Designing a minibinder against pyridoxamine 5'-phosphate oxidase

The target is a pyridoxamine 5'-phosphate oxidase from Actinomycetes, and the starting design is a 67-residue minibinder with three helices. All structures and binding outcomes here are computer predictions, not measurements.

Target sequence: MRTMLDLSREDCIRLLGAGIAGRVAVSTPTGPHIVPVNYAVDGESILVRTTAYSLLGTYGRDAQLCFEVDQFDYENQRGWSVSARGRAAFVDDPEELAEIGRHWEPRPWAEGQRNLVVRIPWTELSGRQLGGGWDPWAHLPVRRLA

Starting design: HSAEEFLRAFRDFKRRFADYLRERRGEPPSPSGSSLDDLFYLQQMSPEEQEDYQYAYQDFLDEFENQ

Folding the sequences together gives this model.
């Protein structure tokens, strides 16, 4: 039996912390696009590193974005999905940008790479679990490495 | 536990894990609690380090929920 269950806000936040990569839905003049991203959670925000050339870098400033991360085990018909929606801002604070630069090795400017950090402070957070009677955290490895 | 309590504990966990990554790379611990500094390390993990993160995070969740 495959039942969709709503996840609590607390469960959504915990599951957001488990993931390393997800995706962002971005509205563009040619319609919506989904772009894969590595992300981190900082407070009640999603942080994404990208470049000015990306769709997110091009269309994400001051845009309503939806971030989504999921994990599905299709063999057992189990899984979860968490979506975070909010209006994105680019991290423009010179002190924050300088801190980022201290840890990133310079790349040749001919590559055109500039690290752009997008912050999505969520105002809506929702999640769904496929299947009842199991703990979403049970999909995380429980064995400790060294 | 409230969401605020969780997020505060989670920030400390991320700091500790980022320091683990710094140590692996021969770098000093961060002198500040800047989330952007920790973001750098958490976004630069090898597949092995990503696995380490998921194990450590599970341990963190177990500890937090049993307090």
């Amino acid at each position: 039996m495959r039942t969709m269950l709503d996840l609590s806000r607390e469960d959504c936040i915990r599951l957001l912390g488990a993931g390393i990569a997800g995706r962002v839905a971005v509205s563009t003049p040619t319609g919506p696009h989904i772009v894969p991203v590595n992300y981190a959670v900082d407070g009640e925000s999603i942080l994404v590193r990208t470049t000015a050339y990306s769709l997110l870098g091009t269309y994400g400033r001051d845009a309503q974005l939806c971030f989504e991360v999921d994990q599905f085990d299709y063999e057992n018909q189990r899984g979860w999905s968490v979506s975070a929606r909010g209006r994105a801002a680019f991290v423009d604070d010179p002190e924050e940008l300088a801190e980022i630069g201290r840890h990133w090795e310079p790349r040749p400017w001919a590559e055109g790479q500039r690290n752009l950090v997008v912050r999505i402070p969520w105002t809506e957070l929702s999640g769904r679990q496929l299947g009842g009677g199991w703990d979403p955290w049970a999909h995380l490895p429980v064995r400790r490495l060294a | 536990h409230s969401a605020e309590e969780f997020l505060r504990a989670f920030r400390d966990f991320k700091r500790r894990f980022a320091d683990y990554l710094r140590e692996r790379r021969g770098e000093p611990p961060s002198p500040s609690g800047s989330s952007l500094d920790d973001l750098f390390y958490l976004q630069q993990m090898s597949p092995e380090e990503q696995e380490d993160y998921q194990y450590a995070y599970q341990d963190f969740l177990d500890e937090f929920e049993n307090q």

The binder's first helix lays Phe6, Leu7 and Phe10 against a patch around the target's Ile13, Gly17 and Val41. Its second helix reaches the target's Ile100, His103 and Trp104. Its third runs past the target's Arg14 to Ile20 and the stretch from Trp137 to Arg144. Each mutant is made from the running best, initially this design, and compared with it. Mutated positions are always the binder's.

1. Asparagine in place of Asp37, with aspartate in place of Gln54, gives a far poorer predicted binder. Asp37 rests on the target's His103 and Gln54 on its Pro141. One mutation removes a negative charge and the other adds one on a shorter side chain, but the mutant has no reliable pose to show which matters.

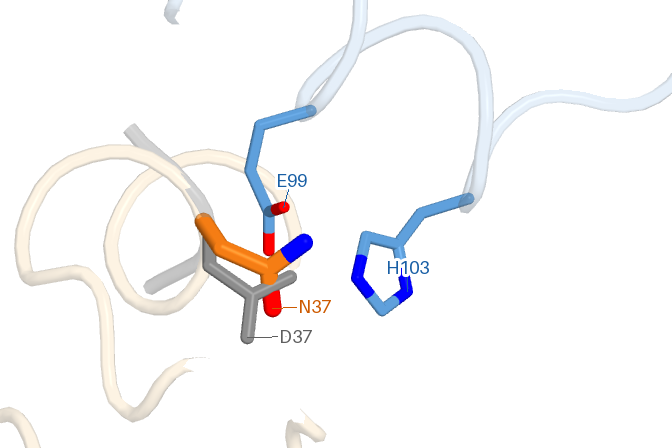
Asparagine in place of Asp37, overlaid on the earlier pose near the target's Glu99 and His103, with the old side chain gray, the new one orange and target residues blue. These views use one predicted model apiece and draw its polar contacts as dashes; a bond that most other predictions lack is treated as absent in the text.

2. With tyrosine in place of Ser35 and alanine in place of Gln43, the mutant comes out far behind in the prediction. Ser35 hydrogen-bonds to the target's Asp42, and Gln43 lies against its Tyr39. The placement becomes uncertain; crowding by the new ring and lost contact at the small alanine are both plausible causes.

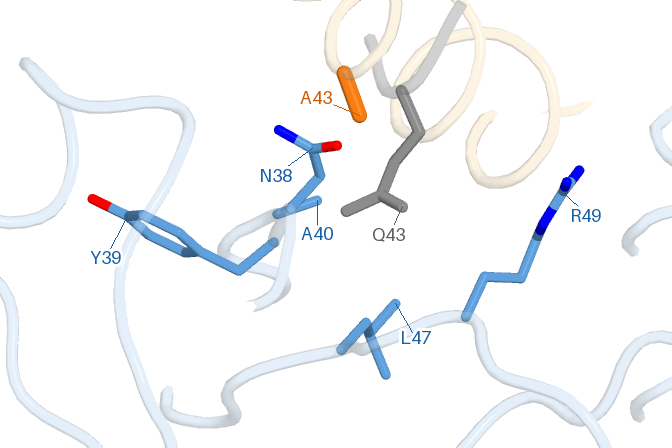
Alanine in place of Gln43, with the target's Asn38, Tyr39, Ala40, Leu47 and Arg49.

3. Tyrosine in place of Phe10, glycine in place of Leu36 and methionine in place of Tyr57 make a much poorer predicted binder, with no dependable pose. Phe10 covers the target's Gly17 and Val41, and Leu36 meets its Glu96 and Ile100. Tyr57 lies over the target's Gly17 and Ala18 and hydrogen-bonds to the backbone of its Arg14, a bond methionine cannot reproduce. All three helices change, so the blame cannot be assigned.

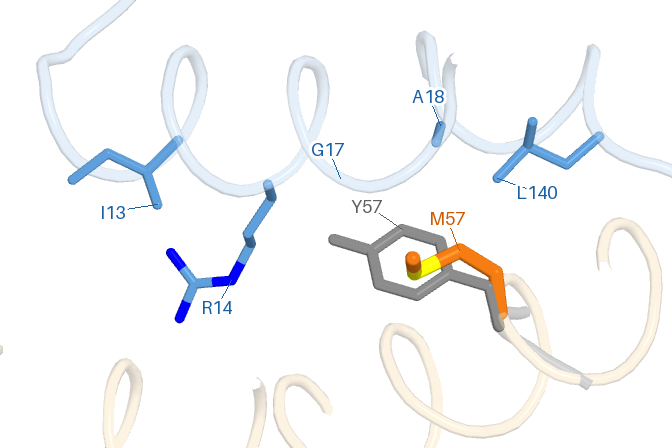
Methionine in place of Tyr57, overlaid on the earlier pose by the target's Arg14, Gly17 and Ala18.

4. The mutant with isoleucine in place of Phe10, valine in place of Phe40 and alanine in place of Leu61 comes out behind in the prediction. Besides Phe10's contacts, this puts at risk Phe40's packing against the target's Trp104, and Leu61's against its Arg14 and Trp137. Each replacement is smaller, so reduced nonpolar contact is a reasonable guess, though the new pose is uncertain.

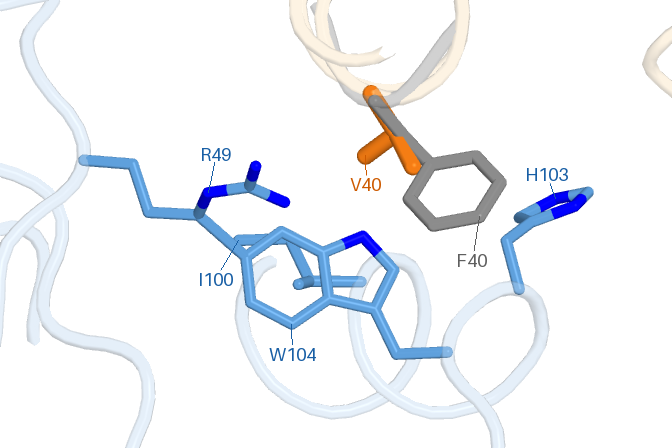
Valine in place of Phe40, overlaid on the earlier pose near the target's Arg49, Ile100, His103 and Trp104.

5. Glutamine in place of His1, isoleucine in place of Phe10 and aspartate in place of Tyr57 leave the design far behind in the prediction. His1 only grazes the target's Glu10, whereas both aromatic rings cover its Gly17. Glycine leaves a helix surface open for a flat ring, so losing these rings may be the larger cost, but no firm pose confirms it.

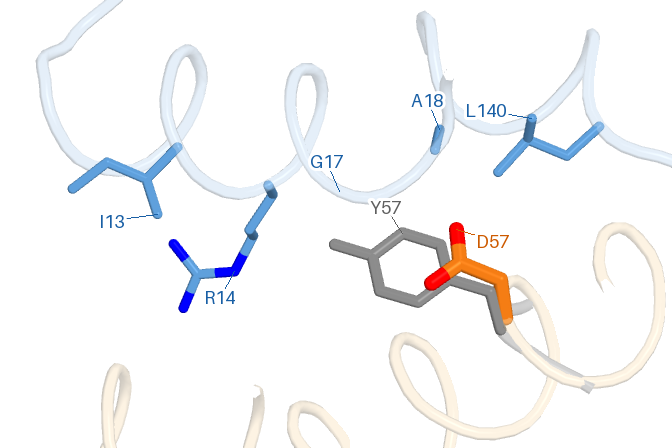
Aspartate in place of Tyr57, overlaid on the earlier pose by the target's Arg14, Gly17 and Ala18.

6. Isoleucine in place of Phe6, with glutamine in place of Asp37, yields a poorer predicted binder that cannot be placed reliably. Phe6 spans the target's Ile13 and Arg14, which a shorter, branched side chain may cover less well. The simultaneous change beside the target's His103 keeps that explanation tentative.

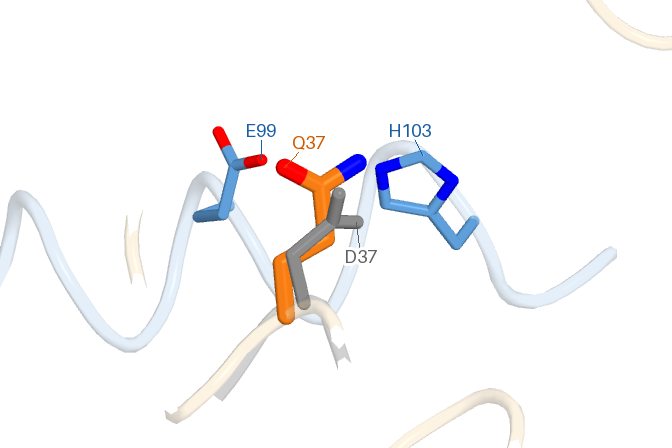
Glutamine in place of Asp37, overlaid on the earlier pose near the target's Glu99 and His103.

7. With serine in place of Asp37 and phenylalanine in place of Gln50, the design falls far behind in the prediction. The original residues touch the target's His103 and Ile20, respectively. A ring might seem a good partner for isoleucine, but it also needs room. With the pose unsettled, the contacts offer no explanation.

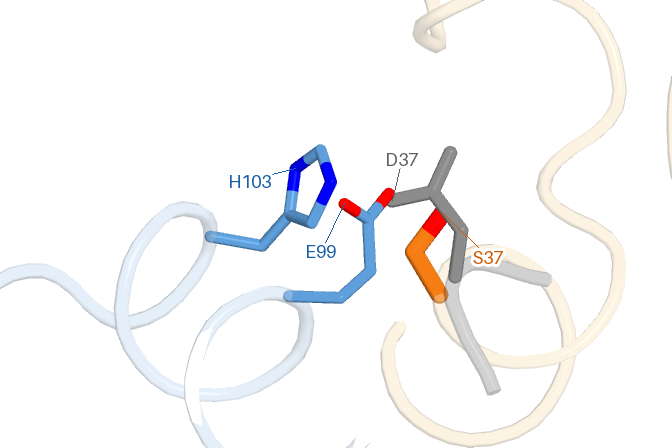
Serine in place of Asp37, with the target's Glu99 and His103.

8. Asparagine in place of Phe6 and leucine in place of Tyr55 produce a far poorer predicted binder. Phe6's site by the target's Ile13 receives a small polar group, and the ring lying along the target's Pro141, Val142 and Arg143 disappears. Either could reduce packing, and no trustworthy pose separates them.

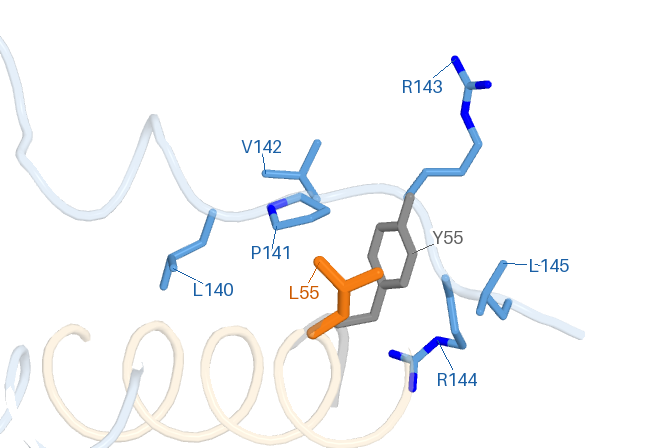
Leucine in place of Tyr55, overlaid on the earlier pose along the target's Leu140 to Leu145.

9. Leucine in place of Phe40 comes out about level in the prediction. Phenylalanine leans on the target's Trp104, while leucine meets its Arg49, Ile100 and Val117. Elsewhere, the binder's Ser32 gains contact with the target's Glu99, while Ser35 loses its hydrogen bond and Met45 leaves the target's Ile20. The site appears to accept either sizeable nonpolar side chain. The running best keeps phenylalanine.

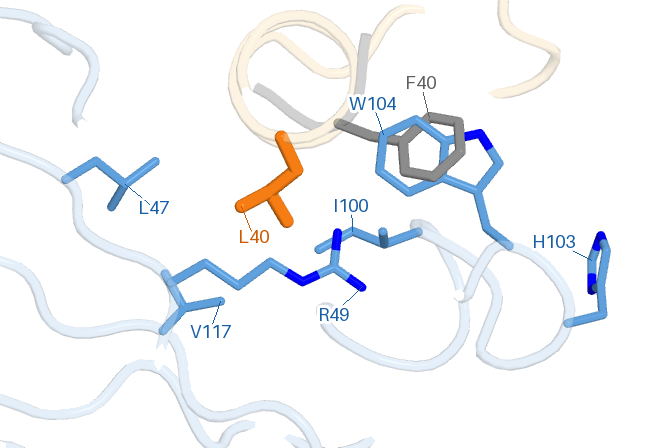
Leucine in place of Phe40, among the target's Arg49, Ile100, Trp104 and Val117.

10. Valine in place of Met45, together with alanine in place of Tyr57, is a far poorer predicted binder with no clear pose. Met45 reaches from a loop to the target's Ile20, and alanine can supply neither Tyr57's ring nor its hydrogen bond. Every replacement of Tyr57 so far accompanies a large drop, although always alongside other mutations.

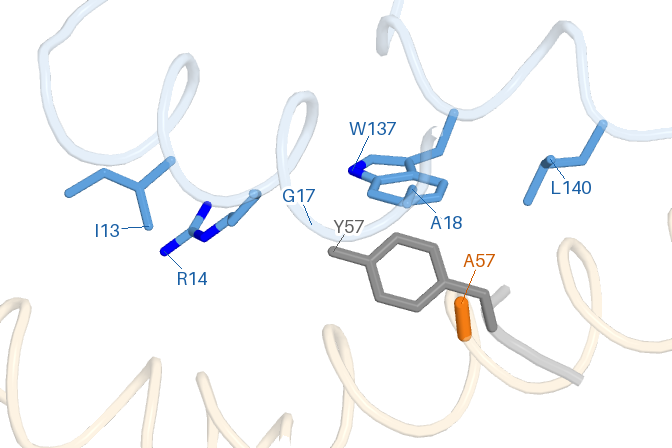
Alanine in place of Tyr57, by the target's Arg14, Gly17 and Ala18.

11. Methionine in place of Gln50, isoleucine in place of Tyr53 and glutamine in place of Tyr55 put the mutant far behind in the prediction. Gln50 touches the target's Ile20, Tyr53 hydrogen-bonds to the backbone of its Gly17, and Tyr55 lines its Pro141 loop. Isoleucine has no hydroxyl for that bond, which may contribute, but the mutant's placement is too doubtful to tell.

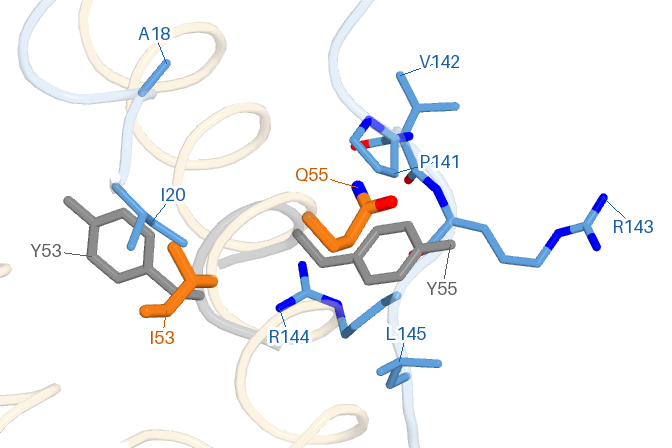
Isoleucine in place of Tyr53 and glutamine in place of Tyr55, overlaid on the earlier pose near the target's Ala18, Ile20 and Pro141 to Arg143.

12. Arginine in place of Lys14 is a better predicted binder. Both side chains hydrogen-bond from the first helix to the backbone of the target's Val41. The binder's Pro31 now touches the target's His103, while Ser35 loses its bond to the target's Asp42. This lone mutation earns the credit, perhaps through better bonding geometry, though the contacts do not make the reason clear. The mutant becomes the running best.

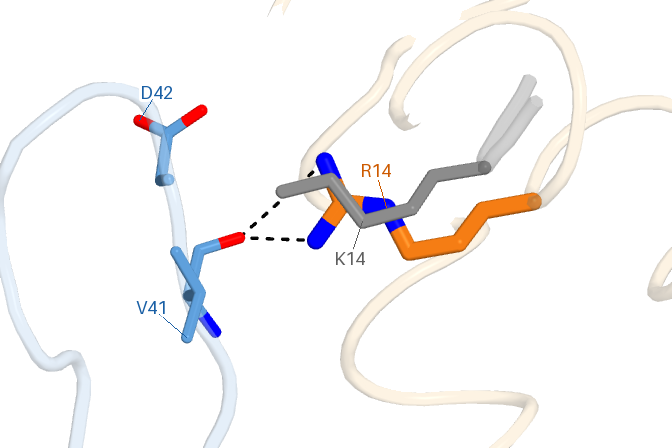
Arginine in place of Lys14, beside the target's Val41 and Asp42.

13. With methionine in place of Leu7, proline in place of Arg14 and tryptophan in place of Gln58, the design comes out far behind in the prediction. In the running best, Leu7 touches the target's Gly43, while the binder's Arg14 and Gln58 hydrogen-bond to the target's backbone at Val41 and Trp137. No reliable pose remains. Proline is a natural suspect, since it cannot donate that bond and tends to break helices, but tryptophan's bulk may also interfere.

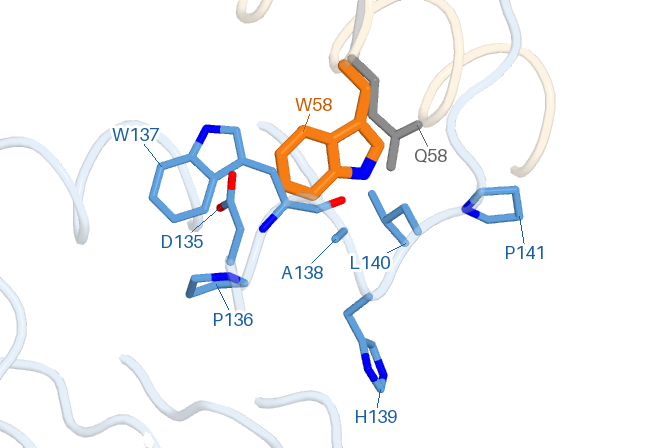
Tryptophan in place of Gln58, overlaid on the earlier pose along the target's Asp135 to Pro141.

14. Leucine in place of Ser34 and isoleucine in place of Gln50 give a poorer predicted binder. Ser34 brushes the target's Glu99, but leucine finds no lasting partner; isoleucine only skims the target's Ile20, where glutamine packs. The binder shifts, losing Tyr55's contact with the target's Pro141 and Gln58's backbone hydrogen bond. Here, added hydrophobicity brings no added packing.

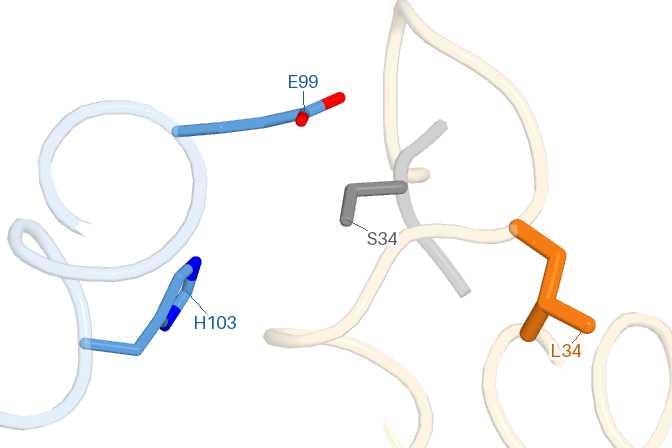
Leucine in place of Ser34, with the target's Glu99 and His103.

15. Glutamate in place of Ala3, glutamine in place of Arg14 and glycine in place of Asp37 come out far ahead in the prediction. Alanine hardly reaches the target, whereas Glu3 packs against its Arg9 and Ile13 and forms a salt bridge with Arg9, despite the like charge of the target's Glu44 nearby. Gln14 keeps the bond to the target's Val41 backbone, so that bond needs no positive charge. Gly37 gives up the contact with the target's His103.

The binder's Leu36 and Leu39 now meet the target's Leu47, and Gln43 hydrogen-bonds to its backbone, while Leu7, Pro31 and Tyr55 lose contacts. The salt bridge and the reseated second helix are plausible contributors, but no mutation is tested alone. All three enter the running best.

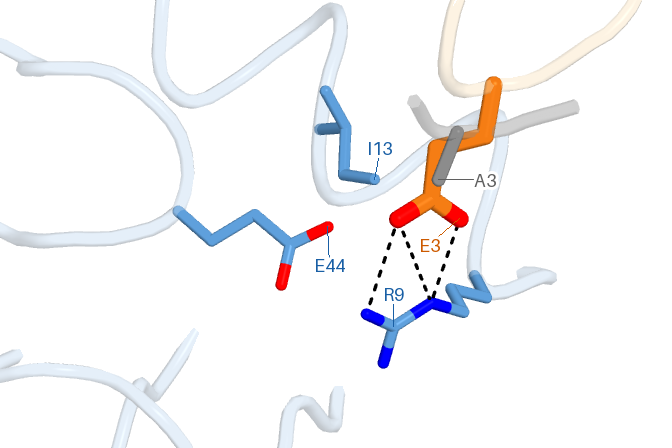
Glutamate in place of Ala3, with the target's Arg9, Ile13 and Glu44.

16. The mutant with glutamate in place of Arg22 and methionine in place of Pro28 is a poorer predicted binder. Neither original residue holds a steady contact, and of the replacements only Glu22 grazes the target, at His103. The binder's Gln43 trades its bond to the target's Leu47 for one to the backbone of Asn38, and Leu7 regains the target's Gly43. These exchanges do not clearly explain the drop; an effect on the binder's own shape is possible.

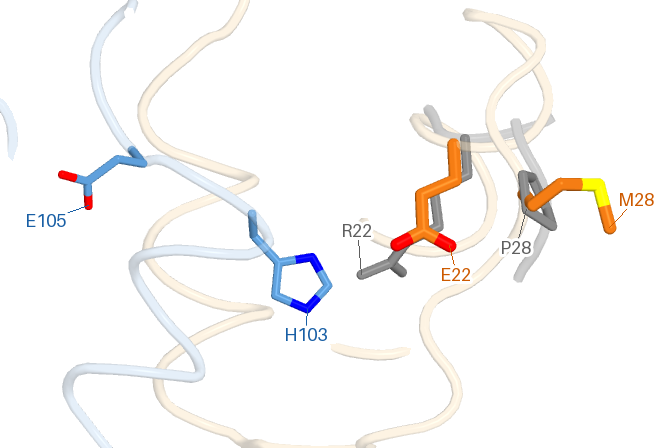
Glutamate in place of Arg22 and methionine in place of Pro28, with the target's His103 and Glu105.

17. Glycine in place of Leu36, with aspartate in place of Glu48, comes out behind in the prediction. Leu36 packs against the target's Leu47 and Ile100, and glycine loses both, although the binder's Gln44 gains contact with the target's Trp104. Position 48 has no steady contact in either form, so the lost leucine is the likelier cause.

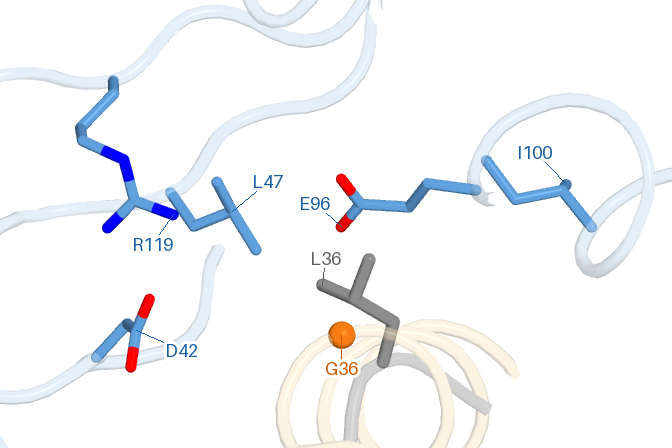
Glycine in place of Leu36, near the target's Leu47, Glu96 and Ile100.

18. Threonine in place of Gln43 and aspartate in place of Glu65 make a better predicted binder. Threonine stays against the target's Tyr39 but gives up its Ala40 and the bond to its Leu47 backbone. Asp65 keeps the salt bridge to the target's Arg14 without sitting close to its Glu10, as glutamate does. Reduced repulsion may outweigh the losses, which include Leu36's contact with the target's Leu47 and Met45's with its Ile20, but the mutations are not separated. Both are carried forward.

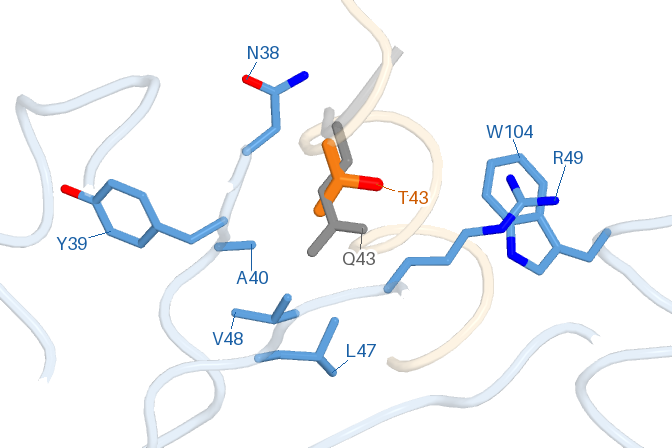
Threonine in place of Gln43, near the target's Tyr39, Ala40 and Leu47.

That last mutant is the overall best, a far better predicted binder than the start, with a confidently modelled interface. It differs from the start at Glu3, Gln14, Gly37, Thr43 and Asp65.

Final design: HSEEEFLRAFRDFQRRFADYLRERRGEPPSPSGSSLGDLFYLTQMSPEEQEDYQYAYQDFLDEFDNQ

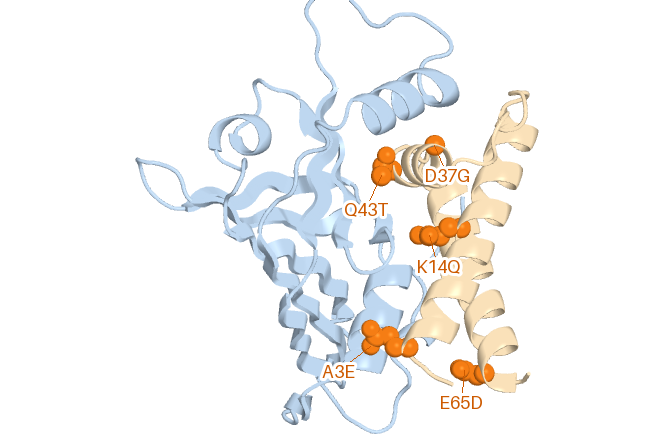
The final complex, with the target pale blue, the binder pale orange and the side chains that differ from the start as orange spheres.

The predictions favor a binder that covers the target's Ile13 to Ala18 surface with aromatic rings, supplied by Phe6, Phe10 and Tyr57, and keeps Leu61 against the target's Trp137. On the second helix, they favor leucine at 36 and phenylalanine or leucine at 40, facing the nonpolar patch around the target's Ile100. Glycine is accommodated at 37 and threonine at 43.

Around this packing, the favored design hydrogen-bonds to the target's backbone: Gln14 to Val41, Tyr53 to Gly17, Tyr57 to Arg14 and Gln58 to Trp137. It also pairs charges, setting Glu3 against the target's Arg9, Arg11 against its Asp42, and the short Asp65 against its Arg14, clear of its Glu10.

The predictions disfavor mutants that replace the rings at 6, 10, 53, 55 or 57, strip the side chain from 36, put proline at 14 or make Gln50 hydrophobic. Each of those changes comes with other mutations, so these cautions are firmer for the combinations than for any single position.